# Designing a nanobody against a Helicobacter pylori Panacea domain

The target is a Panacea domain-containing protein from Helicobacter pylori.

Target sequence: MKALDAAKILINLSLDNQKPITNLKLQKMLYIAQAESDSKLIKEDFQAWDYGPVIPDVYRNFCINGSTPITKREEIPNNKYRII

Starting nanobody, numbered sequentially along the chain: QVQLVESGGGSVQAGGSLRLSCAASGYDLGEMAFAWFRQAPGKGDERVAVILPVLGVTNYADSVKGRFTISQDNAKNTVYLQMNSLKPEDTALYYCASRDFDDGSRDYDNWGQGTQVTVSS

This is the structural model for those sequences.
Amino acid sequence: MKALDAAKILINLSLDNQKPITNLKLQKMLYIAQAESDSKLIKEDFQAWDYGPVIPDVYRNFCINGSTPITKREEIPNNKYRII
Amino acid sequence: QVQLVESGGGSVQAGGSLRLSCAASGYDLGEMAFAWFRQAPGKGDERVAVILPVLGVTNYADSVKGRFTISQDNAKNTVYLQMNSLKPEDTALYYCASRDFDDGSRDYDNWGQGTQVTVSS
Repeated sequence: MKALDAAKILINLSLDNQKPITNLKLQKMLYIAQAESDSKLIKEDFQAWDYGPVIPDVYRNFCINGSTPITKREEIPNNKYRII
Repeated sequence: QVQLVESGGGSVQAGGSLRLSCAASGYDLGEMAFAWFRQAPGKGDERVAVILPVLGVTNYADSVKGRFTISQDNAKNTVYLQMNSLKPEDTALYYCASRDFDDGSRDYDNWGQGTQVTVSS
């Protein structure tokens, strides 16, 4: 799947749990999900940044939040991903 | 707190099948991965299967790929491991685990007590 779509799913999960996450935490969660999938889940490559592995397009999409938690719910096309 | 209780273990002849269940209570939407591990005598732990329910992903160890299937029933808060074509080498204590990565940890932080699977030749 695209990294941004996985990111939006994780953001919405964090909001459903009432535990909003920062952009940096989102990157760590994406990295864990990729590792658990044996590097098969996410199409884009991680880059090594000073704070750890990052997908630049995802980071840029949410960088307006700075270091504060992401509170805006994302729109995800339901027909694009199966949740079973 | 998520609590995990395994069931479905037992003895079976080689070539047989078993279905393990991992009943989760106190299910937290922050839990992202559920896994089955096994520990055979004299060996370290092996993660045999993982499911990422929110992302719809499953992954398997090469040693069980094509024979084992991990699945989830959200209505029952239960994760299953269907084990087919069992071999004596599959004899182990099987246990499920879950992880919440809200704190950035890579470690599994909830563990069941395990259920014994014994495969006789």

All structures and binding effects here are computed, not measured.

## The loops near target Lys19 and Asn17

The first design, D102H/D103E in CDR3, leaves predicted affinity about the same. His102 gives up the aspartate's salt bridge to target Lys19 but keeps a backbone hydrogen bond to target Lys25, which Glu103, like Asp103, only grazes. The bridge appears dispensable here, and the starting design remains the parent.

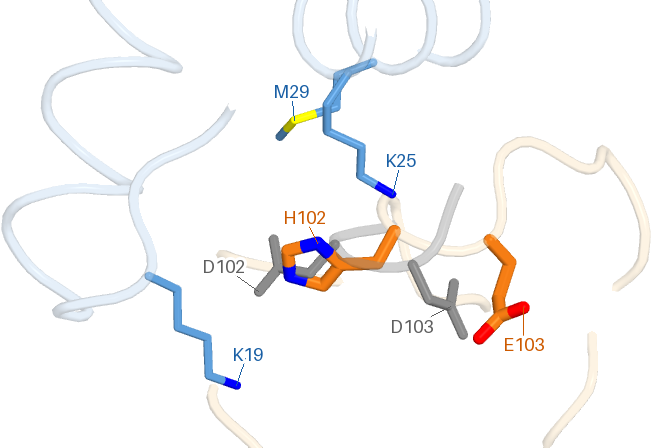
D102H/D103E near target Lys19 and Lys25, with old side chains in gray, new ones in orange and target residues in blue. Each close-up shows one of several predicted models, with close polar atoms joined by dashes; some don't hold up in repeat predictions, and the text doesn't count them.

L29F/S105A also has a neutral predicted effect and is not kept. In CDR1, Phe29 trades a backbone hydrogen bond to target Asn17 for side-chain contact with target Leu13, Ser14 and Asn17, perhaps an even exchange. Ala105 loses a marginal contact with target Ile32.

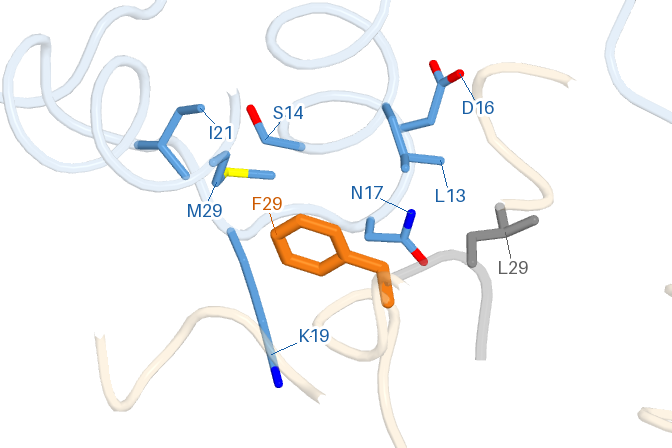
L29F beside target Leu13, Ser14 and Asn17.

## Around target Leu13 and Glu36

With V54L/R99I, predicted affinity is lower. In the parent, Val54 in CDR2 rests against target Leu13, and Arg99 in CDR3 forms a salt bridge with target Glu36. The mutant cannot be placed reliably on the target, so its contacts offer no explanation.

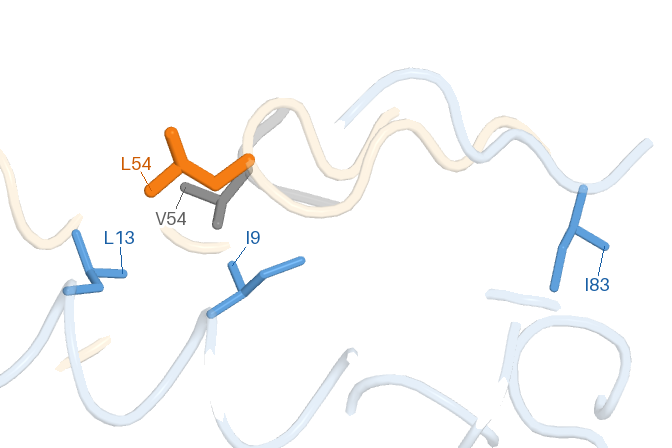
V54L near target Ile9 and Leu13.

F34M makes little predicted difference and is set aside. Neither side chain at this CDR1 position touches the target consistently.

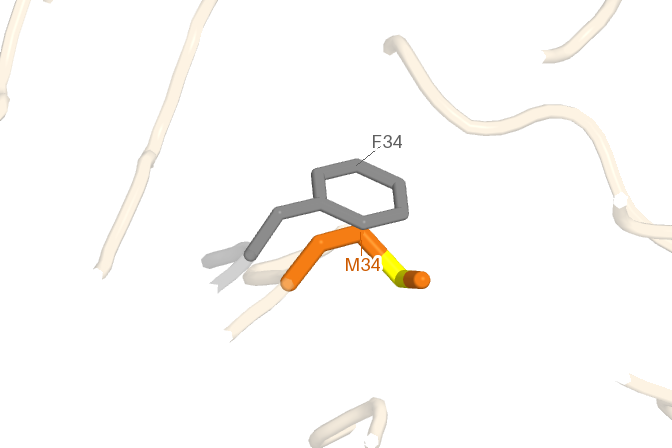
F34M, with no target residue close enough to be drawn.

R99T is a better predicted binder and becomes the parent. Threonine drops the salt bridge to target Glu36 and makes no lasting contact itself. However, the nanobody shifts, so that its Arg106 pairs with Glu36 and its Asp100 with target Lys19. The long arginine at 99 may have been enforcing a less favorable orientation.

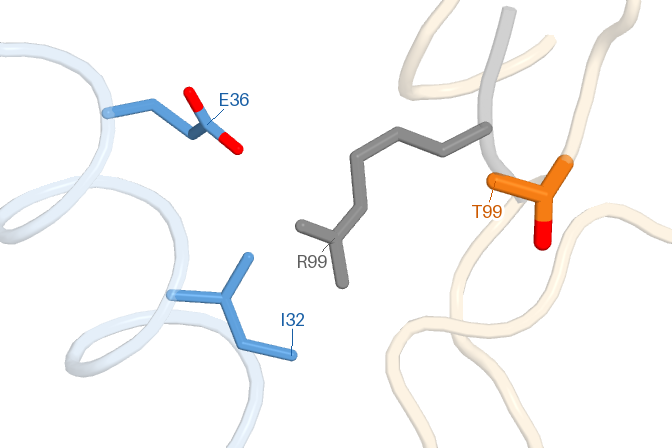
R99T near target Ile32 and Glu36.

F101L/D109E is predicted to destabilize the complex severely. The parent's Phe101 lies against target Ile32, while Asp109 has no stable contact. Lost aromatic packing is a plausible cause, but the mutations come together and the resulting binding mode is uncertain.

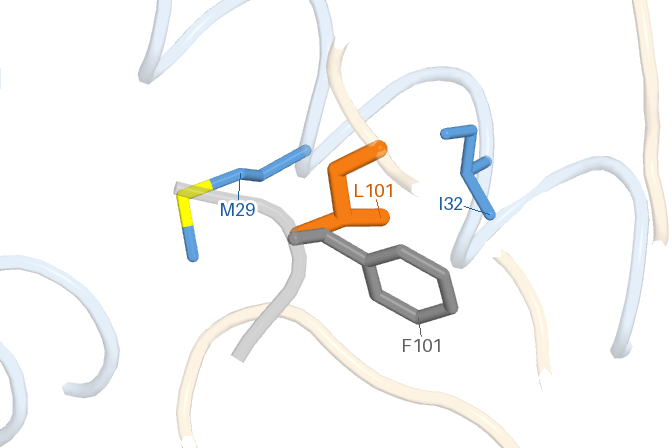
F101L near target Met29 and Ile32.

## CDR1 and CDR2 against the target's helices

The predicted effect of G30L is negative. Leu30 keeps glycine's backbone hydrogen bond to target Asn17 and adds contact with target Leu13 and Ile83. Nearby, though, the binder's Met32 loses target Met29, which may outweigh the added packing.

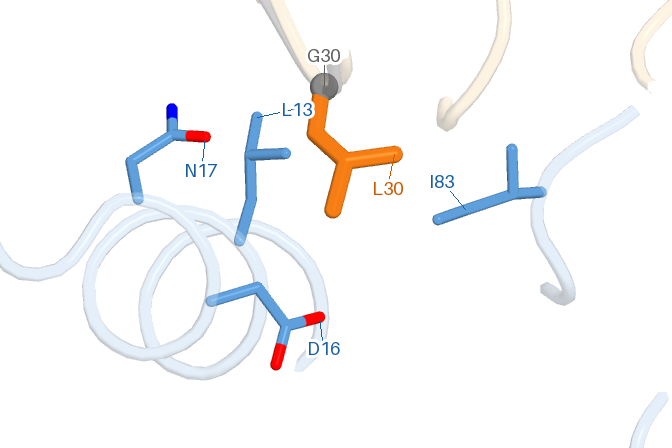
G30L beside target Leu13, Asn17 and Ile83.

V57A also lowers predicted affinity. Valine fits against target Ser37 and Leu41, which alanine can hardly reach. CDR3 gains contacts around target Glu36, but these apparently cannot replace the branched side chain.

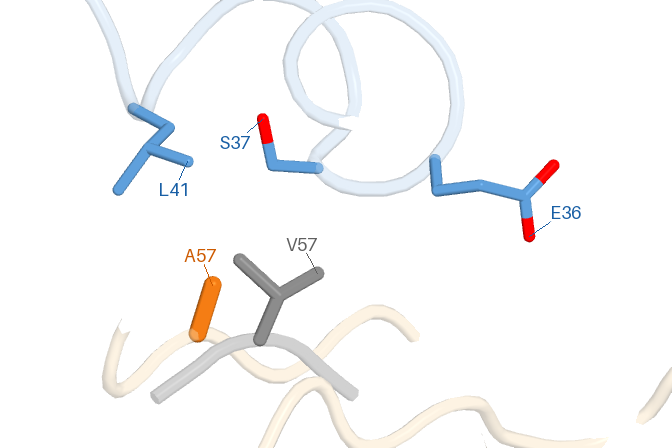
V57A near target Glu36, Ser37 and Leu41.

For V54Y/N59K, the modelled interface is about as good as the parent's, which stays. Tyr54 retains target Leu13 but loses Ile9. Lys59 replaces a hydrogen bond to the backbone of target Glu36 with packing against that residue and a salt bridge to target Asp38. Gains and losses may cancel.

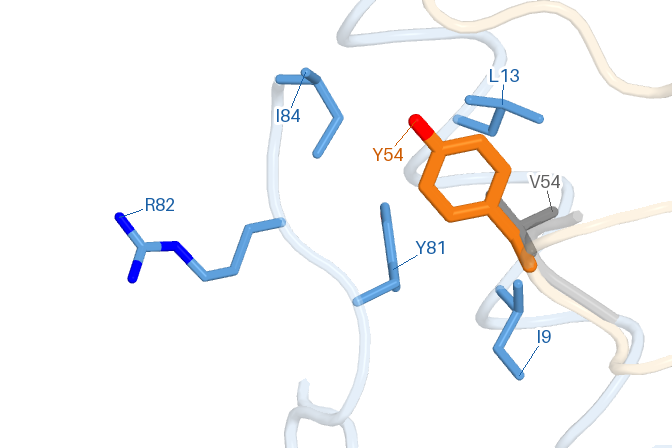
V54Y near target Ile9 and Leu13.

L52H/S105D is a much poorer predicted binder, and no dependable pose emerges. The parent's Leu52 sits against target Ala33 and Glu36, while Ser105 brushes target Ile32. Polar histidine or charged aspartate could be unwelcome by these helical residues, but the pair cannot be separated.

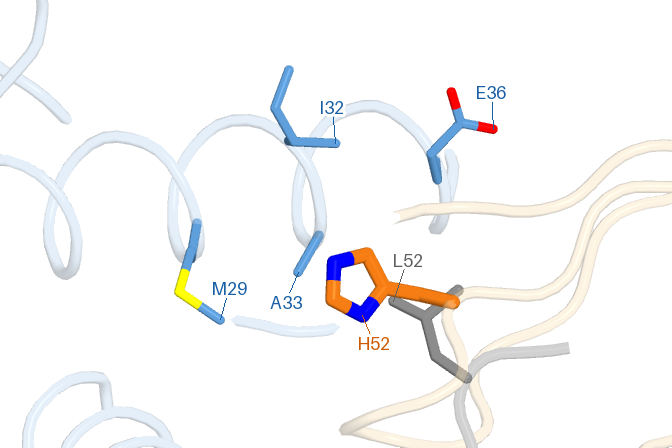
L52H near target Ala33 and Glu36.

With G30L/M32F, the modelled interface improves, and both mutations carry forward. Leu30 preserves the backbone bond to target Asn17. Phe32 keeps methionine's contacts with target Leu10 and Met29 and exchanges target Ala33 for Ile32. Since G30L alone was unfavorable in the same parent, the ring probably makes the difference, offering a broad, rigid face to this hydrophobic patch.

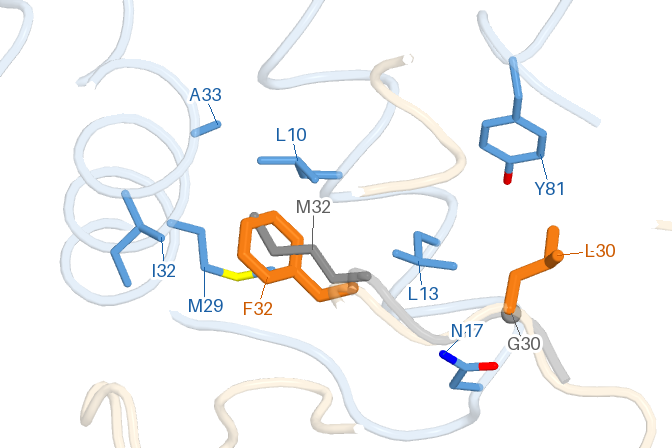
G30L/M32F among target Leu10, Asn17, Met29 and Ile32.

L55F/D109E raises predicted affinity and gives the next parent. Phe55 covers target Ala6, Ile9, Leu10 and Leu41, as leucine did, and extends to target Met1 and Ala33. The binder's Leu30 also picks up target Ile84. Position 109 still makes no regular contact, so fuller hydrophobic packing is the likelier explanation, although neither mutation is tested alone.

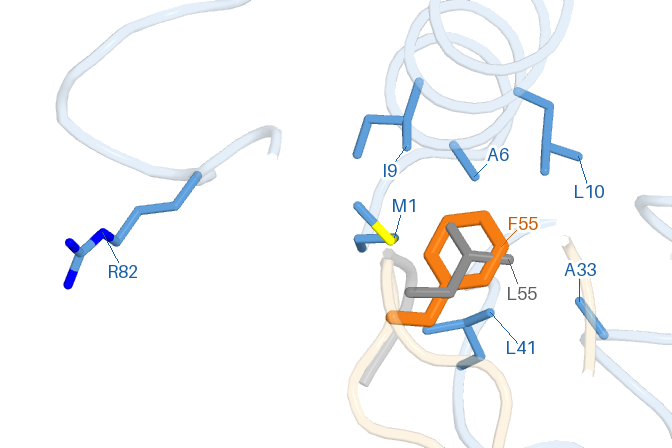
L55F among target Met1, Ala6, Ile9, Leu10, Ala33 and Leu41.

## CDR3 and its neighboring loops

The modelled interface deteriorates sharply with V57S/D100R. Small, polar Ser57 retains only a trace of valine's packing against target Glu36, Ser37 and Leu41. Arg100 puts a positive charge near target Lys19, where aspartate made a salt bridge. Both could contribute, and CDR1 loses its hold on target Leu10, Asn17 and Met29.

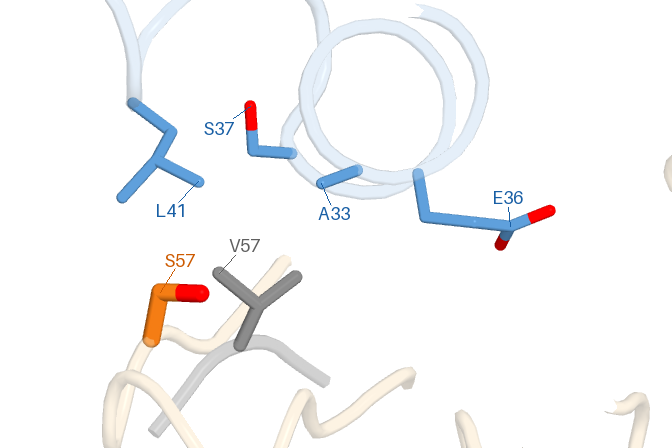
V57S near target Glu36, Ser37 and Leu41.

The reversion T99R makes predicted affinity far lower. Arginine regains its salt bridge to target Glu36, but the nanobody moves: Phe32 leaves target Leu10 and Met29, and Leu30 loses its bond to target Asn17. The binder's Lys65 also approaches the like-charged target Lys40. An attractive ion pair seems to cost more than it earns when it displaces the rest of the interface.

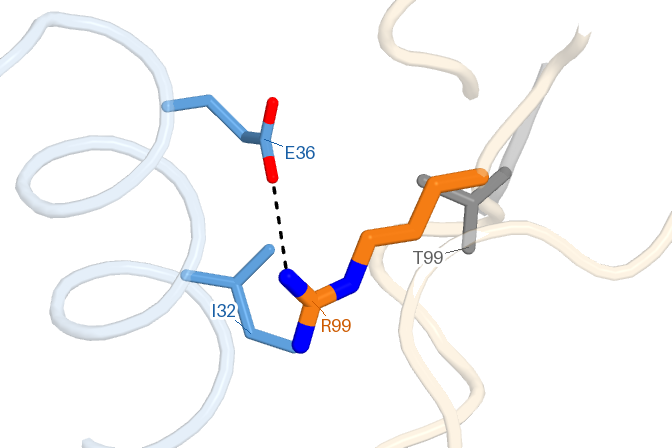
T99R near target Ile32 and Glu36, with the old binder laid onto the new pose.

L30N/F101I has a strongly negative predicted effect. Asn30 touches target Leu13 instead of Asn17 and Ile84, while Ile101 keeps target Met29 but loses phenylalanine's contact with target Lys25. The nanobody repositions and Phe32 comes off its hydrophobic patch. Either mutation could be responsible.

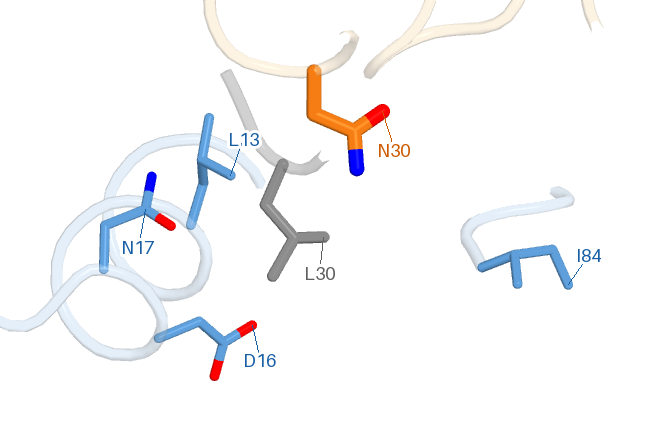
L30N near target Leu13, Asn17 and Ile84.

D100R by itself is a far poorer predicted binder. Aspartate lay against target Lys19 and paired with its charge, whereas arginine finds no steady partner. The contacts of Phe32 with target Leu10 and Met29 go too, as does the Leu30 backbone bond, suggesting that this salt bridge helps position the whole nanobody.

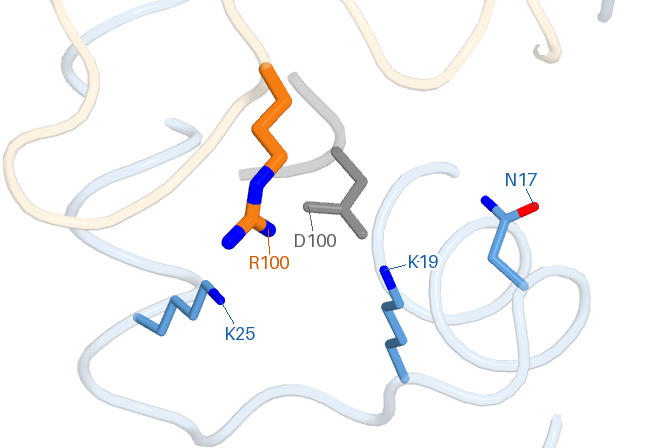
D100R near target Asn17, Lys19 and Lys25.

V57S/F101L is predicted to destabilize the complex greatly. Ser57 only skims target Leu41, and Leu101 replaces the ring's packing against target Lys25 and Met29 with glancing contacts. With side chains shrunk in both CDR2 and CDR3, the pose changes and the same CDR1 contacts disappear.

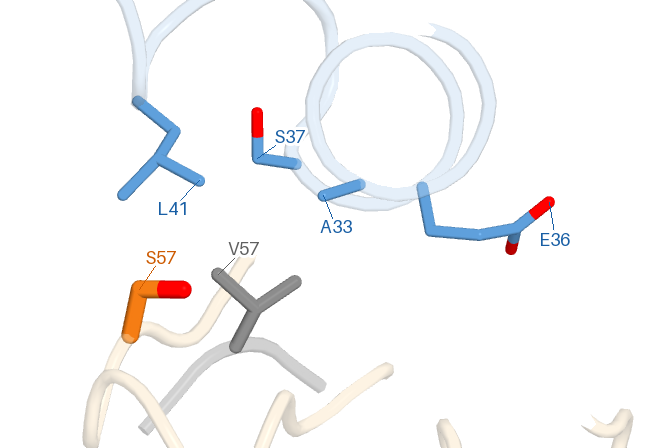
V57S near target Ala33, Glu36, Ser37 and Leu41.

With F101L alone, predicted affinity is lower, though less drastically, which suggests that Ser57 added its own cost in the pair. Leu101 scarcely reaches target Met29 and Ile32, the nanobody shifts, and Phe32 again loses target Leu10 and Met29. Hydrophobicity alone seems insufficient here without the ring's size and shape.

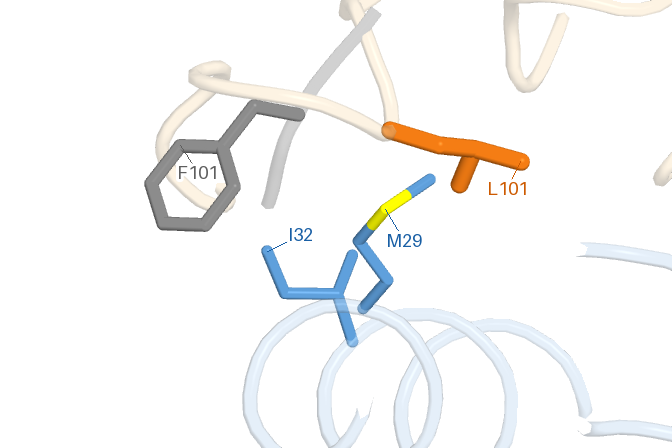
F101L near target Met29 and Ile32, with the old binder laid onto the new pose.

## What this target wants

The best design carries G30L/M32F/L55F/R99T/D109E. It is a far better predicted binder than the start, with moderate confidence in its modelled interface.

Final sequence: QVQLVESGGGSVQAGGSLRLSCAASGYDLLEFAFAWFRQAPGKGDERVAVILPVFGVTNYADSVKGRFTISQDNAKNTVYLQMNSLKPEDTALYYCASTDFDDGSRDYENWGQGTQVTVSS

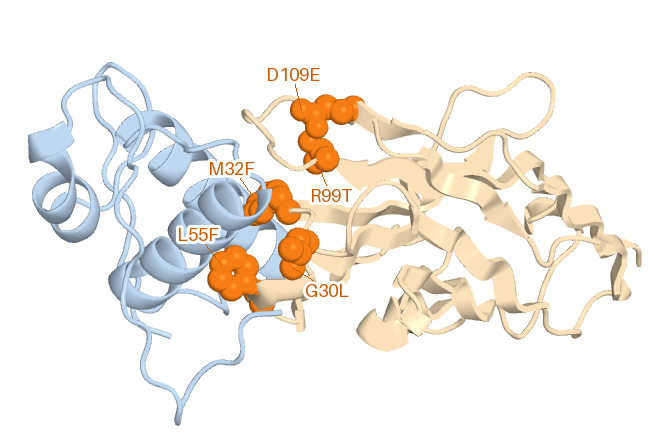
The final complex, with the target in pale blue, the binder in pale orange and side chains that differ from the start as orange spheres.

The predictions favor broad hydrophobic coverage of the target's helices. That means phenylalanine at binder position 32 against target Leu10, Met29 and Ile32, at 101 against target Lys25 and Met29, and probably at 55 against the patch around target Ala6, Ile9 and Leu41. The binder's Val57 supplies useful bulk by target Ser37 and Leu41, with Leu52 and Val54 completing the CDR2 surface. Leu30 bonds to target Asn17 through its backbone, but its side chain has support only in combination with Phe32.

Among the polar positions, the predictions favor aspartate at binder position 100, facing target Lys19, and a compact threonine at 99. The framework's Arg47 and CDR2's Asn59 already engage target Glu36. They disfavor arginine at 99 or 100, smaller side chains at 57 or 101, and new contacts that come at the price of pulling binder residue 32 away from target Met29.